# Designing a nanobody against a PepSY domain-containing protein

The target is a PepSY domain-containing protein from Alteromonadales.

Target sequence: MRTLLFTMVLLSSFISSYSLAHSSHGHMNDNAAISVVIKSAKQMTFKDFGYAVGQLPESWKNITVADVTVFSVTGGVYIVSATNAEDKKTLYFQIADDGEVMAVSESSTFK

Starting nanobody, numbered sequentially rather than by an antibody scheme: EVQLVESGGGLVEAGGSLRLSCVASGLTFDDYSMAWFRQVPGQEREFVSHIRADGDSTYYADSVKGRFTISRDNAKNAMYLQMNELKPDDTAVYYCAAVSAGFLFSLRAGLYDFWGQGTQVTVSS

Modelled complex:
Amino acid sequence: MRTLLFTMVLLSSFISSYSLAHSSHGHMNDNAAISVVIKSAKQMTFKDFGYAVGQLPESWKNITVADVTVFSVTGGVYIVSATNAEDKKTLYFQIADDGEVMAVSESSTFK
Amino acid sequence: EVQLVESGGGLVEAGGSLRLSCVASGLTFDDYSMAWFRQVPGQEREFVSHIRADGDSTYYADSVKGRFTISRDNAKNAMYLQMNELKPDDTAVYYCAAVSAGFLFSLRAGLYDFWGQGTQVTVSS
Repeated sequence: MRTLLFTMVLLSSFISSYSLAHSSHGHMNDNAAISVVIKSAKQMTFKDFGYAVGQLPESWKNITVADVTVFSVTGGVYIVSATNAEDKKTLYFQIADDGEVMAVSESSTFK
Repeated sequence: EVQLVESGGGLVEAGGSLRLSCVASGLTFDDYSMAWFRQVPGQEREFVSHIRADGDSTYYADSVKGRFTISRDNAKNAMYLQMNELKPDDTAVYYCAAVSAGFLFSLRAGLYDFWGQGTQVTVSS
């Protein structure tokens, strides 16, 4: 039951993103990538059980769509920036074509 | 010449513990985030854990959360992996790796600049 709900939510998100792309060819997966970043940044503020500190300050819970921008897309891999005005910091998320966050860096340059 | 040298691998019974060490030379250790990867023959290297230069910012693969603890001692140019509650599925060659301190983590082996030669961990049932 939980697995089916999780799968349906993910598929619905991807399908919706594809449906919106007809208005701009460069944006078909942009909304999905932005959503991944917002979700991932919030998750990175939570402490793991038994560990002292999450990787990001709590202010990253407040990131919205307005703070997140697709920086580049190459070979289906998204680089997406998220800017936290409160912390005055920008992070870059490398996202694979299946939606997995592969890396997070303070620099926009990935190999 | 940069060198990363792992040690502490060995044979251990399921449920047991091991502590891996990685000692770095030829780099400014505080400029690097460090990670552990593992590899079973015939498979790609699998991300295990990452630690930033501050020693407090860590990230773990879901398969090892709560069982493994990464740490570092910048004065000794060393990184460690405490592995508890070991399972046969943890059997692999474990590698330490280094990447620019700007990375919070990286799951892709190809993003890492320097690698050790690996240490074998074997968990018997």

All structures and binding effects here are model predictions, and experiments might show otherwise.

## The middle of CDR3 and nearby CDR2

Trial 1 mutates binder Phe105 to Trp. The phenylalanine rests against target Met44, Val101, Ala103 and Val104, and shares a backbone hydrogen bond with Val104. Does this compromise binding relative to the starting design, the initial baseline?

Prediction: Yes, it does. Tryptophan keeps the backbone bond but trades Met44 for Met102, so the larger ring may fit less well in this pose.

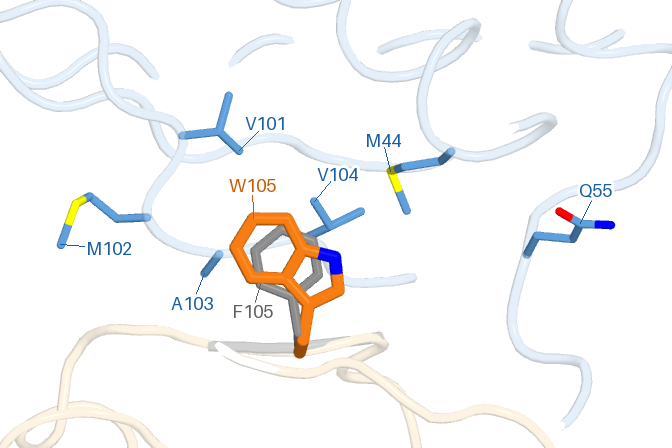
Phe105 to Trp near target Met44 and Val101 through Val104, with the old side chain gray, the new one orange and the target blue. These views use one predicted model apiece and draw its polar contacts as dashes; the text follows the consensus of the predictions, so the two can differ.

For trial 2, consider binder Leu104 to Pro with Asp113 to Arg. Leu104 touches target Leu91 and bonds to the Val104 backbone, while Asp113 forms a salt bridge with target Lys111. Does the pair raise, lower or preserve binding?

Prediction: It lowers it sharply, leaving no reliable pose. Either mutation could be responsible: proline lacks the amide hydrogen used in strand pairing, and arginine would repel the lysine.

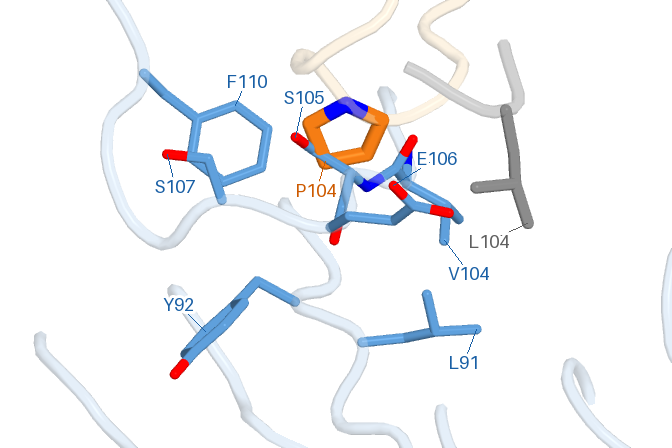
Leu104 to Pro, overlaid on the baseline pose near target Leu91 and Val104.

Trial 3 combines binder Ser57 to Arg with Leu107 to Ile. Ser57 has no stable target contact; Leu107 lies against target Glu100 and Met102 and bonds to the latter's backbone. Does binding get worse or better?

Prediction: Much worse, most likely. The model cannot place the binder with confidence, and the two mutations' effects cannot be separated.

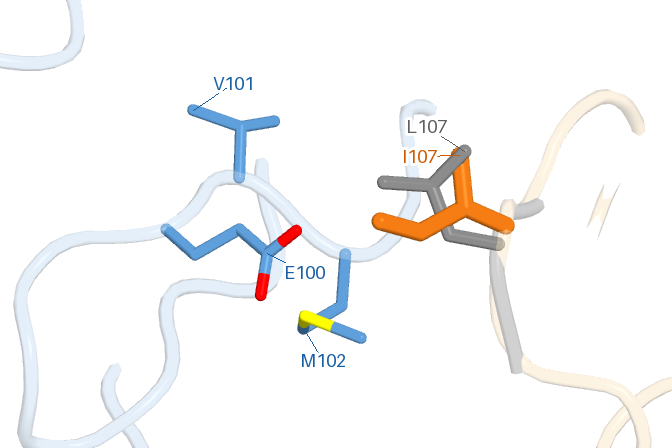
Leu107 to Ile, overlaid on the baseline pose beside target Glu100, Val101 and Met102.

Trial 4 changes binder Ser106 to Asp and Leu107 to Phe. Ser106 only grazes target Met102 and Ala103, next to Leu107's contacts with Glu100 and Met102. Do these mutations compromise binding?

Prediction: Yes, severely, and no dependable complex emerges. A charge beside nonpolar residues, or a bulky ring, might disturb the backbone pairing.

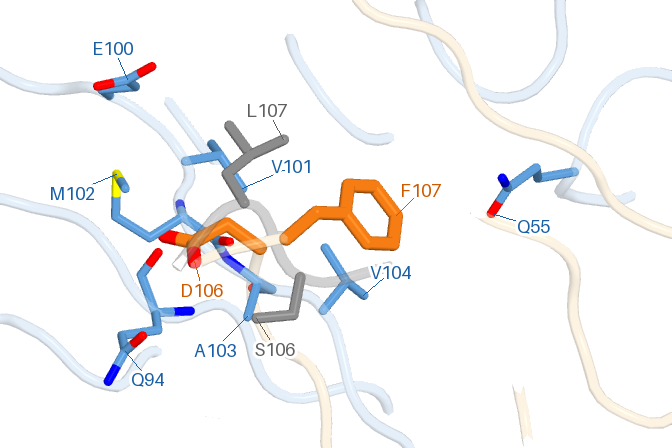
Ser106 to Asp and Leu107 to Phe, overlaid on the baseline pose along target Glu100 through Val104.

In trial 5, consider binder Phe103 to His with Leu104 to Val. Phe103 sits against target Ala103, Ser105 and Phe110, and Leu104 against Leu91 and Val104. Is binding raised, lowered or preserved?

Prediction: It is greatly lowered, and the pose becomes uncertain. Both replacements offer less hydrophobic surface, which may be the cause.

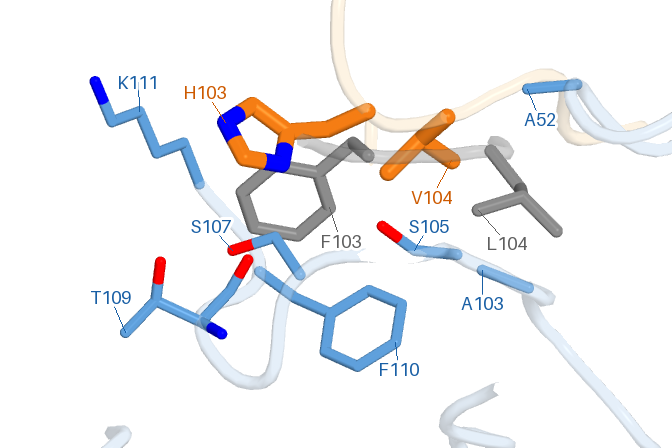
Phe103 to His and Leu104 to Val, with target Ala103, Ser105 and Phe110.

## CDR3 from flank to flank

Trial 6 makes binder Gly110 to Arg and Tyr112 to Asn. Both original residues merely brush target Lys111. Can you tell whether binding gets worse or better?

Prediction: Far worse, most likely, with no trustworthy placement. Such faint contacts do not explain the loss; perhaps these residues shape the loop itself.

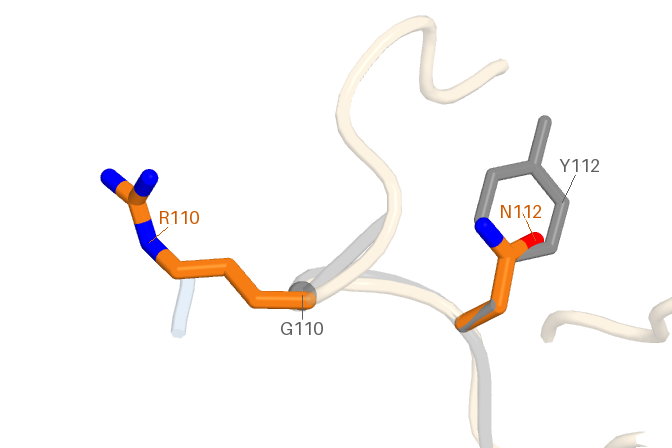
Gly110 to Arg and Tyr112 to Asn, overlaid on the baseline pose, with no target residue near enough to draw.

Trial 7 pairs binder Phe105 to Tyr with Leu107 to Phe. The original side chains cover target Met44 and much of the stretch from Glu100 to Val104. Does this compromise binding?

Prediction: Yes, heavily. The docking is no longer convincing, possibly because of a hydroxyl in nonpolar surroundings, the extra bulk at 107, or both.

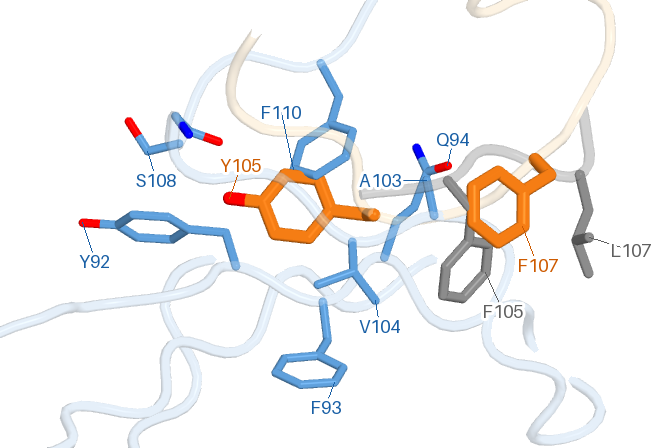
Phe105 to Tyr and Leu107 to Phe, overlaid on the baseline pose, with target Gln94, Ala103 and Val104.

For trial 8, consider binder Gly102 to Glu with Ser106 to Ala. Gly102 bonds to the backbone of target Glu106, and Ser106 lightly touches target Met102 and Ala103. Do they raise, lower or preserve binding?

Prediction: They raise it greatly, and this variant becomes the baseline. Both positions keep the same contacts, so the gain has no obvious source. Replacing glycine may steady the loop, and alanine may suit its nonpolar neighbors, but neither is tested alone.

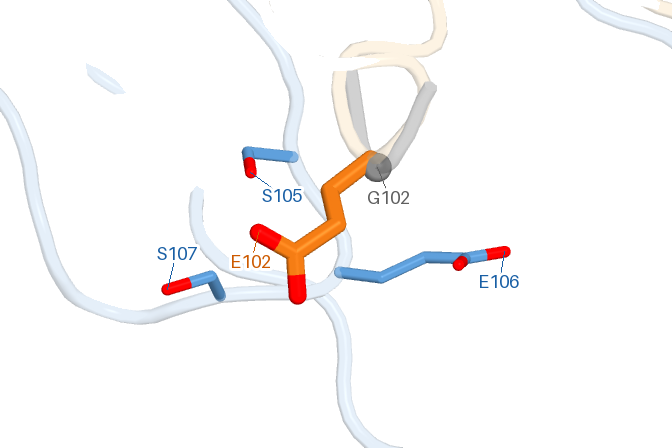
Gly102 to Glu beside target Ser105, Glu106 and Ser107.

Trial 9 applies binder Phe105 to Trp to the new baseline, where the phenylalanine contacts target Met44 and Val101 through Val104. Does binding get worse or better?

Prediction: Worse, most likely. Tryptophan holds the backbone bond and Met44 but loses Met102 and Ala103, again suggesting an imperfect fit in this setting.

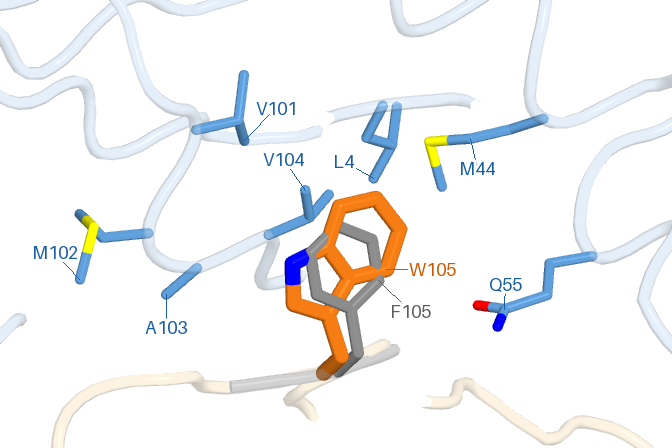
Phe105 to Trp among target Met44 and Val101 through Val104.

Trial 10 introduces binder Phe103 to Pro and Phe105 to Leu. The first ring touches target Ala103, Ser105 and Phe110; the second spans Met44 and Val101 through Val104. Is binding compromised?

Prediction: Yes, badly, and the model settles on no clear pose. Losing both rings probably removes important packing, and proline may also distort the backbone.

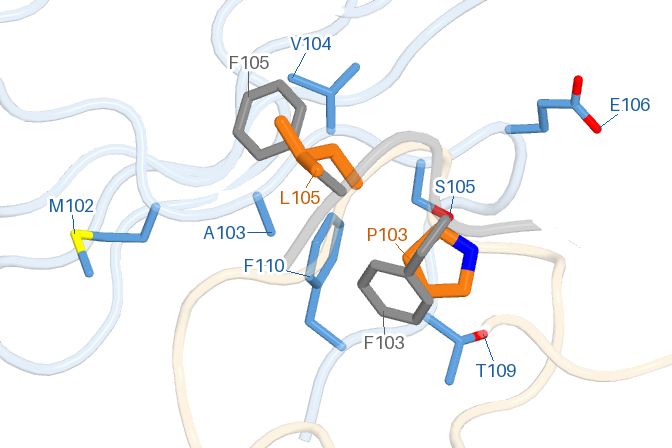
Phe103 to Pro and Phe105 to Leu, overlaid on the baseline pose near target Met102 through Glu106 and Phe110.

In trial 11, consider binder Tyr112 to Lys. The tyrosine makes only glancing contact with target Lys111. Does this raise, lower or preserve binding?

Prediction: It lowers it steeply, with no credible pose. Repulsion between the lysines is possible, but so is the loss of a ring that supports CDR3.

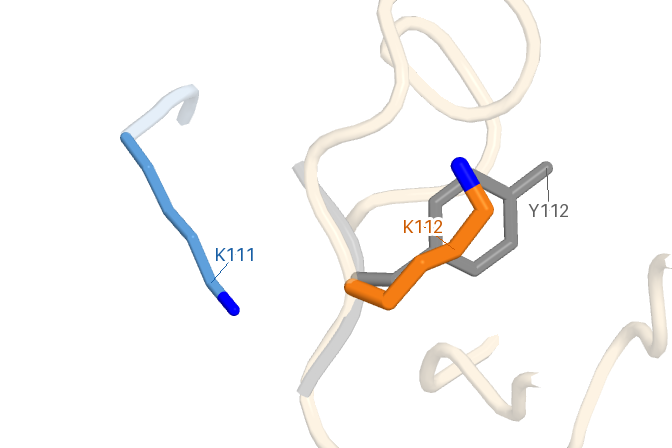
Tyr112 to Lys, overlaid on the baseline pose near target Lys111.

Trial 12 changes binder Tyr112 to Ala, at the same light contact with target Lys111. Can you tell whether binding gets worse or better?

Prediction: Much worse, most likely, and the placement is again unreliable. Alanine adds no charge, so losing the tyrosine is the simpler explanation for every result at this position. It may brace the binder's own loop.

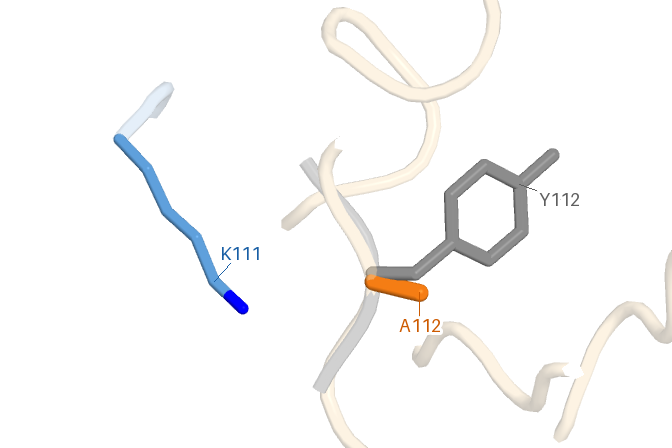
Tyr112 to Ala, overlaid on the baseline pose near target Lys111.

## Where CDR3 and CDR2 meet the target

Trial 13 returns binder Glu102 to Gly and changes Leu104 to Ile. These residues bond to the backbones of target Glu106 and Val104, respectively, and the leucine also touches Leu91. Does the pair compromise binding?

Prediction: Yes, it does. The backbone bonds survive, and isoleucine even adds contacts with target Met44 and Gln55. The contacts do not explain the drop, though restored glycine flexibility might.

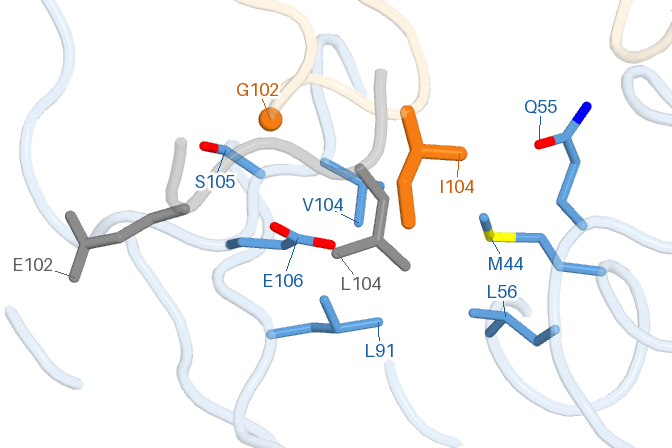
Leu104 to Ile and Glu102 to Gly, with target Met44, Gln55, Leu91, Val104 and Glu106.

For trial 14, consider binder Ser57 to Ile with Leu107 to Phe. Ser57 has no lasting contact, while Leu107 rests on target Met102 and bonds to its backbone. Is binding raised, lowered or preserved?

Prediction: It is lowered. The pose shifts, Ile57 meets target Val53 and Gln55, and binder Tyr59 hydrogen-bonds to Gln55. However, Phe107 retains only its backbone bond, and binder Arg52 loses its salt bridge to target Glu106. These losses may outweigh the gains.

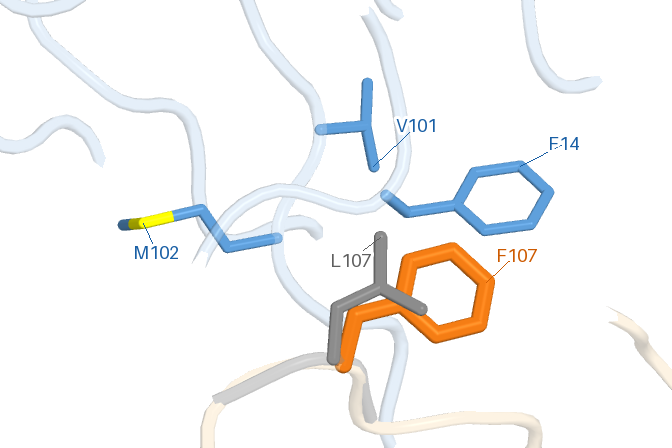
Leu107 to Phe near target Phe14, Val101 and Met102, with the baseline binder overlaid on the new pose.

Trial 15 combines binder Phe105 to Trp with Arg108 to Asn. Phe105 contacts target Met44 and Val101 through Val104, and Arg108 leans on target Met102. Does binding get worse or better?

Prediction: Better, most likely, and both mutations enter the baseline. In a shifted pose, Asn108 hydrogen-bonds to target Gln94 and the Met102 backbone, while Trp105 gives up Met44 and Met102. Binder Ser57 now touches target Gln55, and Leu104 reaches Glu106. Tryptophan alone hurts the same baseline, so the predicted gain probably comes from asparagine's new bonds, alone or in concert with the ring.

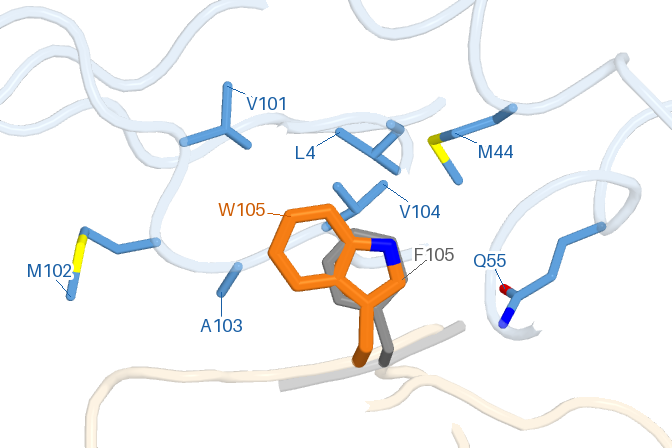
Phe105 to Trp with target Met44, Gln55 and Val101 through Val104.

Trial 16 mutates binder Phe103 to His, replacing the ring that lies against target Ala103, Ser105 and Phe110. Does this compromise binding?

Prediction: Yes, strongly. Histidine gains a hydrogen bond to target Ser105 but loses Ala103 and Phe110, and binder Ser57, Glu102 and Trp105 also lose some packing. A polar bond seems a poor substitute for hydrophobic contact here.

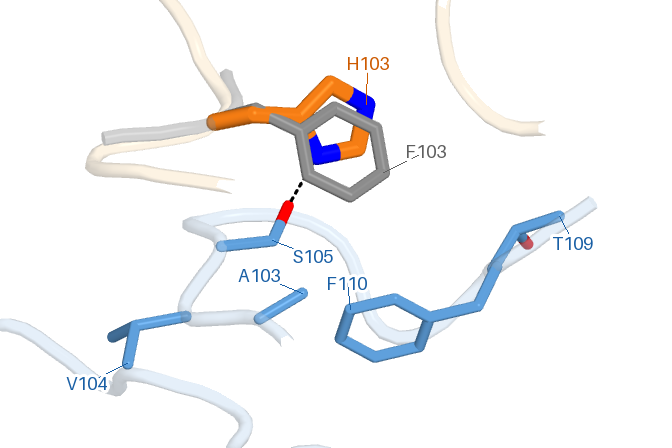
Phe103 to His near target Ala103, Ser105 and Phe110.

In trial 17, consider binder Leu107 to Ile. The leucine touches target Met102 and bonds to its backbone. Does this raise, lower or preserve binding?

Prediction: It raises it, and isoleucine joins the baseline. The pose shifts and Ile107 adds contact with target Glu100, while binder Tyr59 reaches target Val53 and Ala106 settles against Ala103. Isoleucine's branched shape favors strands, which may help. The loss in trial 3 could therefore reflect Arg57 or the earlier background.

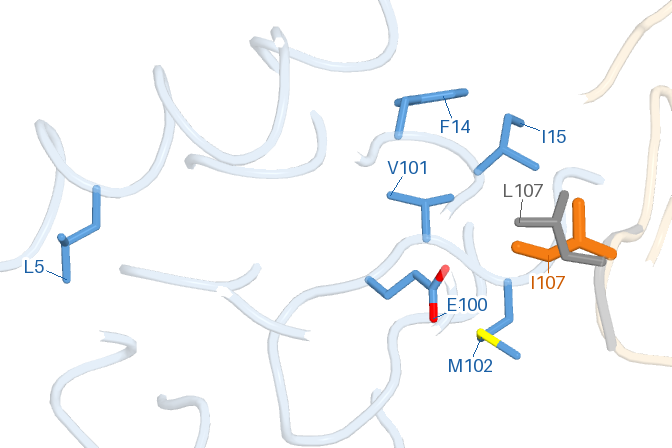
Leu107 to Ile with target Phe14, Ile15 and Glu100 through Met102.

Trial 18 changes binder Arg52 to Tyr. The arginine forms a salt bridge with target Glu106. Can you tell whether binding gets worse or better?

Prediction: Worse, most likely. Tyrosine finds no stable partner and the pose moves. Binder Thr58 loses its bond to target Gln55, Leu104 leaves Ser105, and Trp105 loses the Met44 contact it has in this baseline. The salt bridge probably helps orient the binder.

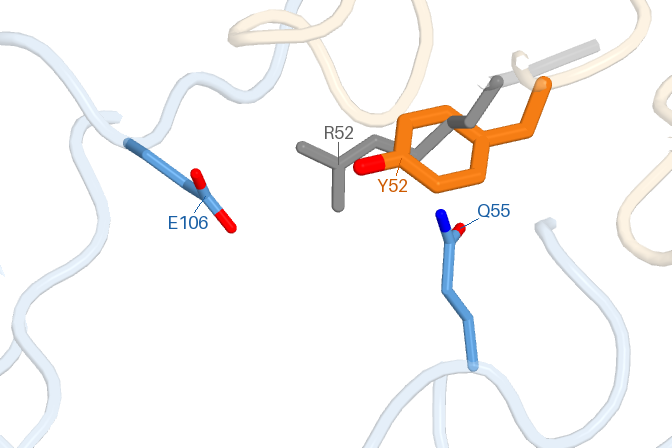
Arg52 to Tyr near target Gln55 and Glu106.

## What the target wants from a binder

The best design comes from trial 17 and carries Gly102 to Glu, Phe105 to Trp, Ser106 to Ala, Leu107 to Ile and Arg108 to Asn. Its modelled interface is confident, and its predicted binding is far better than the starting design's.

Final sequence: EVQLVESGGGLVEAGGSLRLSCVASGLTFDDYSMAWFRQVPGQEREFVSHIRADGDSTYYADSVKGRFTISRDNAKNAMYLQMNELKPDDTAVYYCAAVSAEFLWAINAGLYDFWGQGTQVTVSS

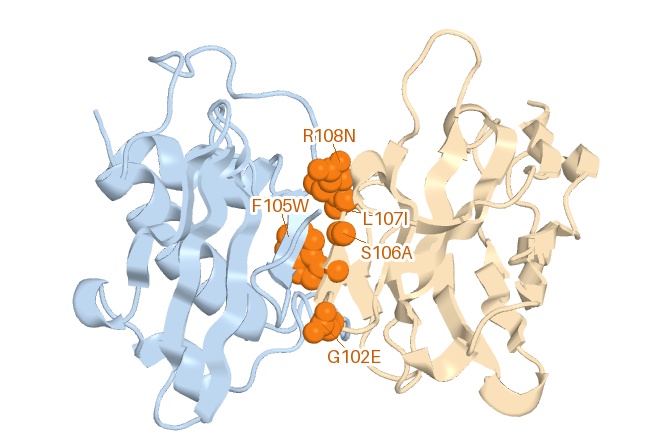
The final complex, with the target pale blue, the binder pale orange and side chains that differ from the start as orange spheres.

The predictions favor a CDR3 that pairs its backbone with target Met102, Val104 and Glu106 and covers that stretch with hydrophobic side chains. In the binder, that means phenylalanine at 103, leucine at 104, an aromatic ring at 105 and isoleucine at 107. Tryptophan at 105 appears in an improved design only alongside Asn108, whose compact amide reaches target Gln94. Glu102 and Ala106 are favored as a pair.

Around this core, the predictions favor keeping binder Arg52 opposite target Glu106 and retaining Tyr112 despite its light contact. Binder Asp113 complements target Lys111, though it is never tested alone.

They argue against histidine at binder position 103 and against replacing Arg52 or Tyr112. Proline at 103 or 104 and phenylalanine at 107 also look best avoided, with less certainty, since they appear only alongside other mutations.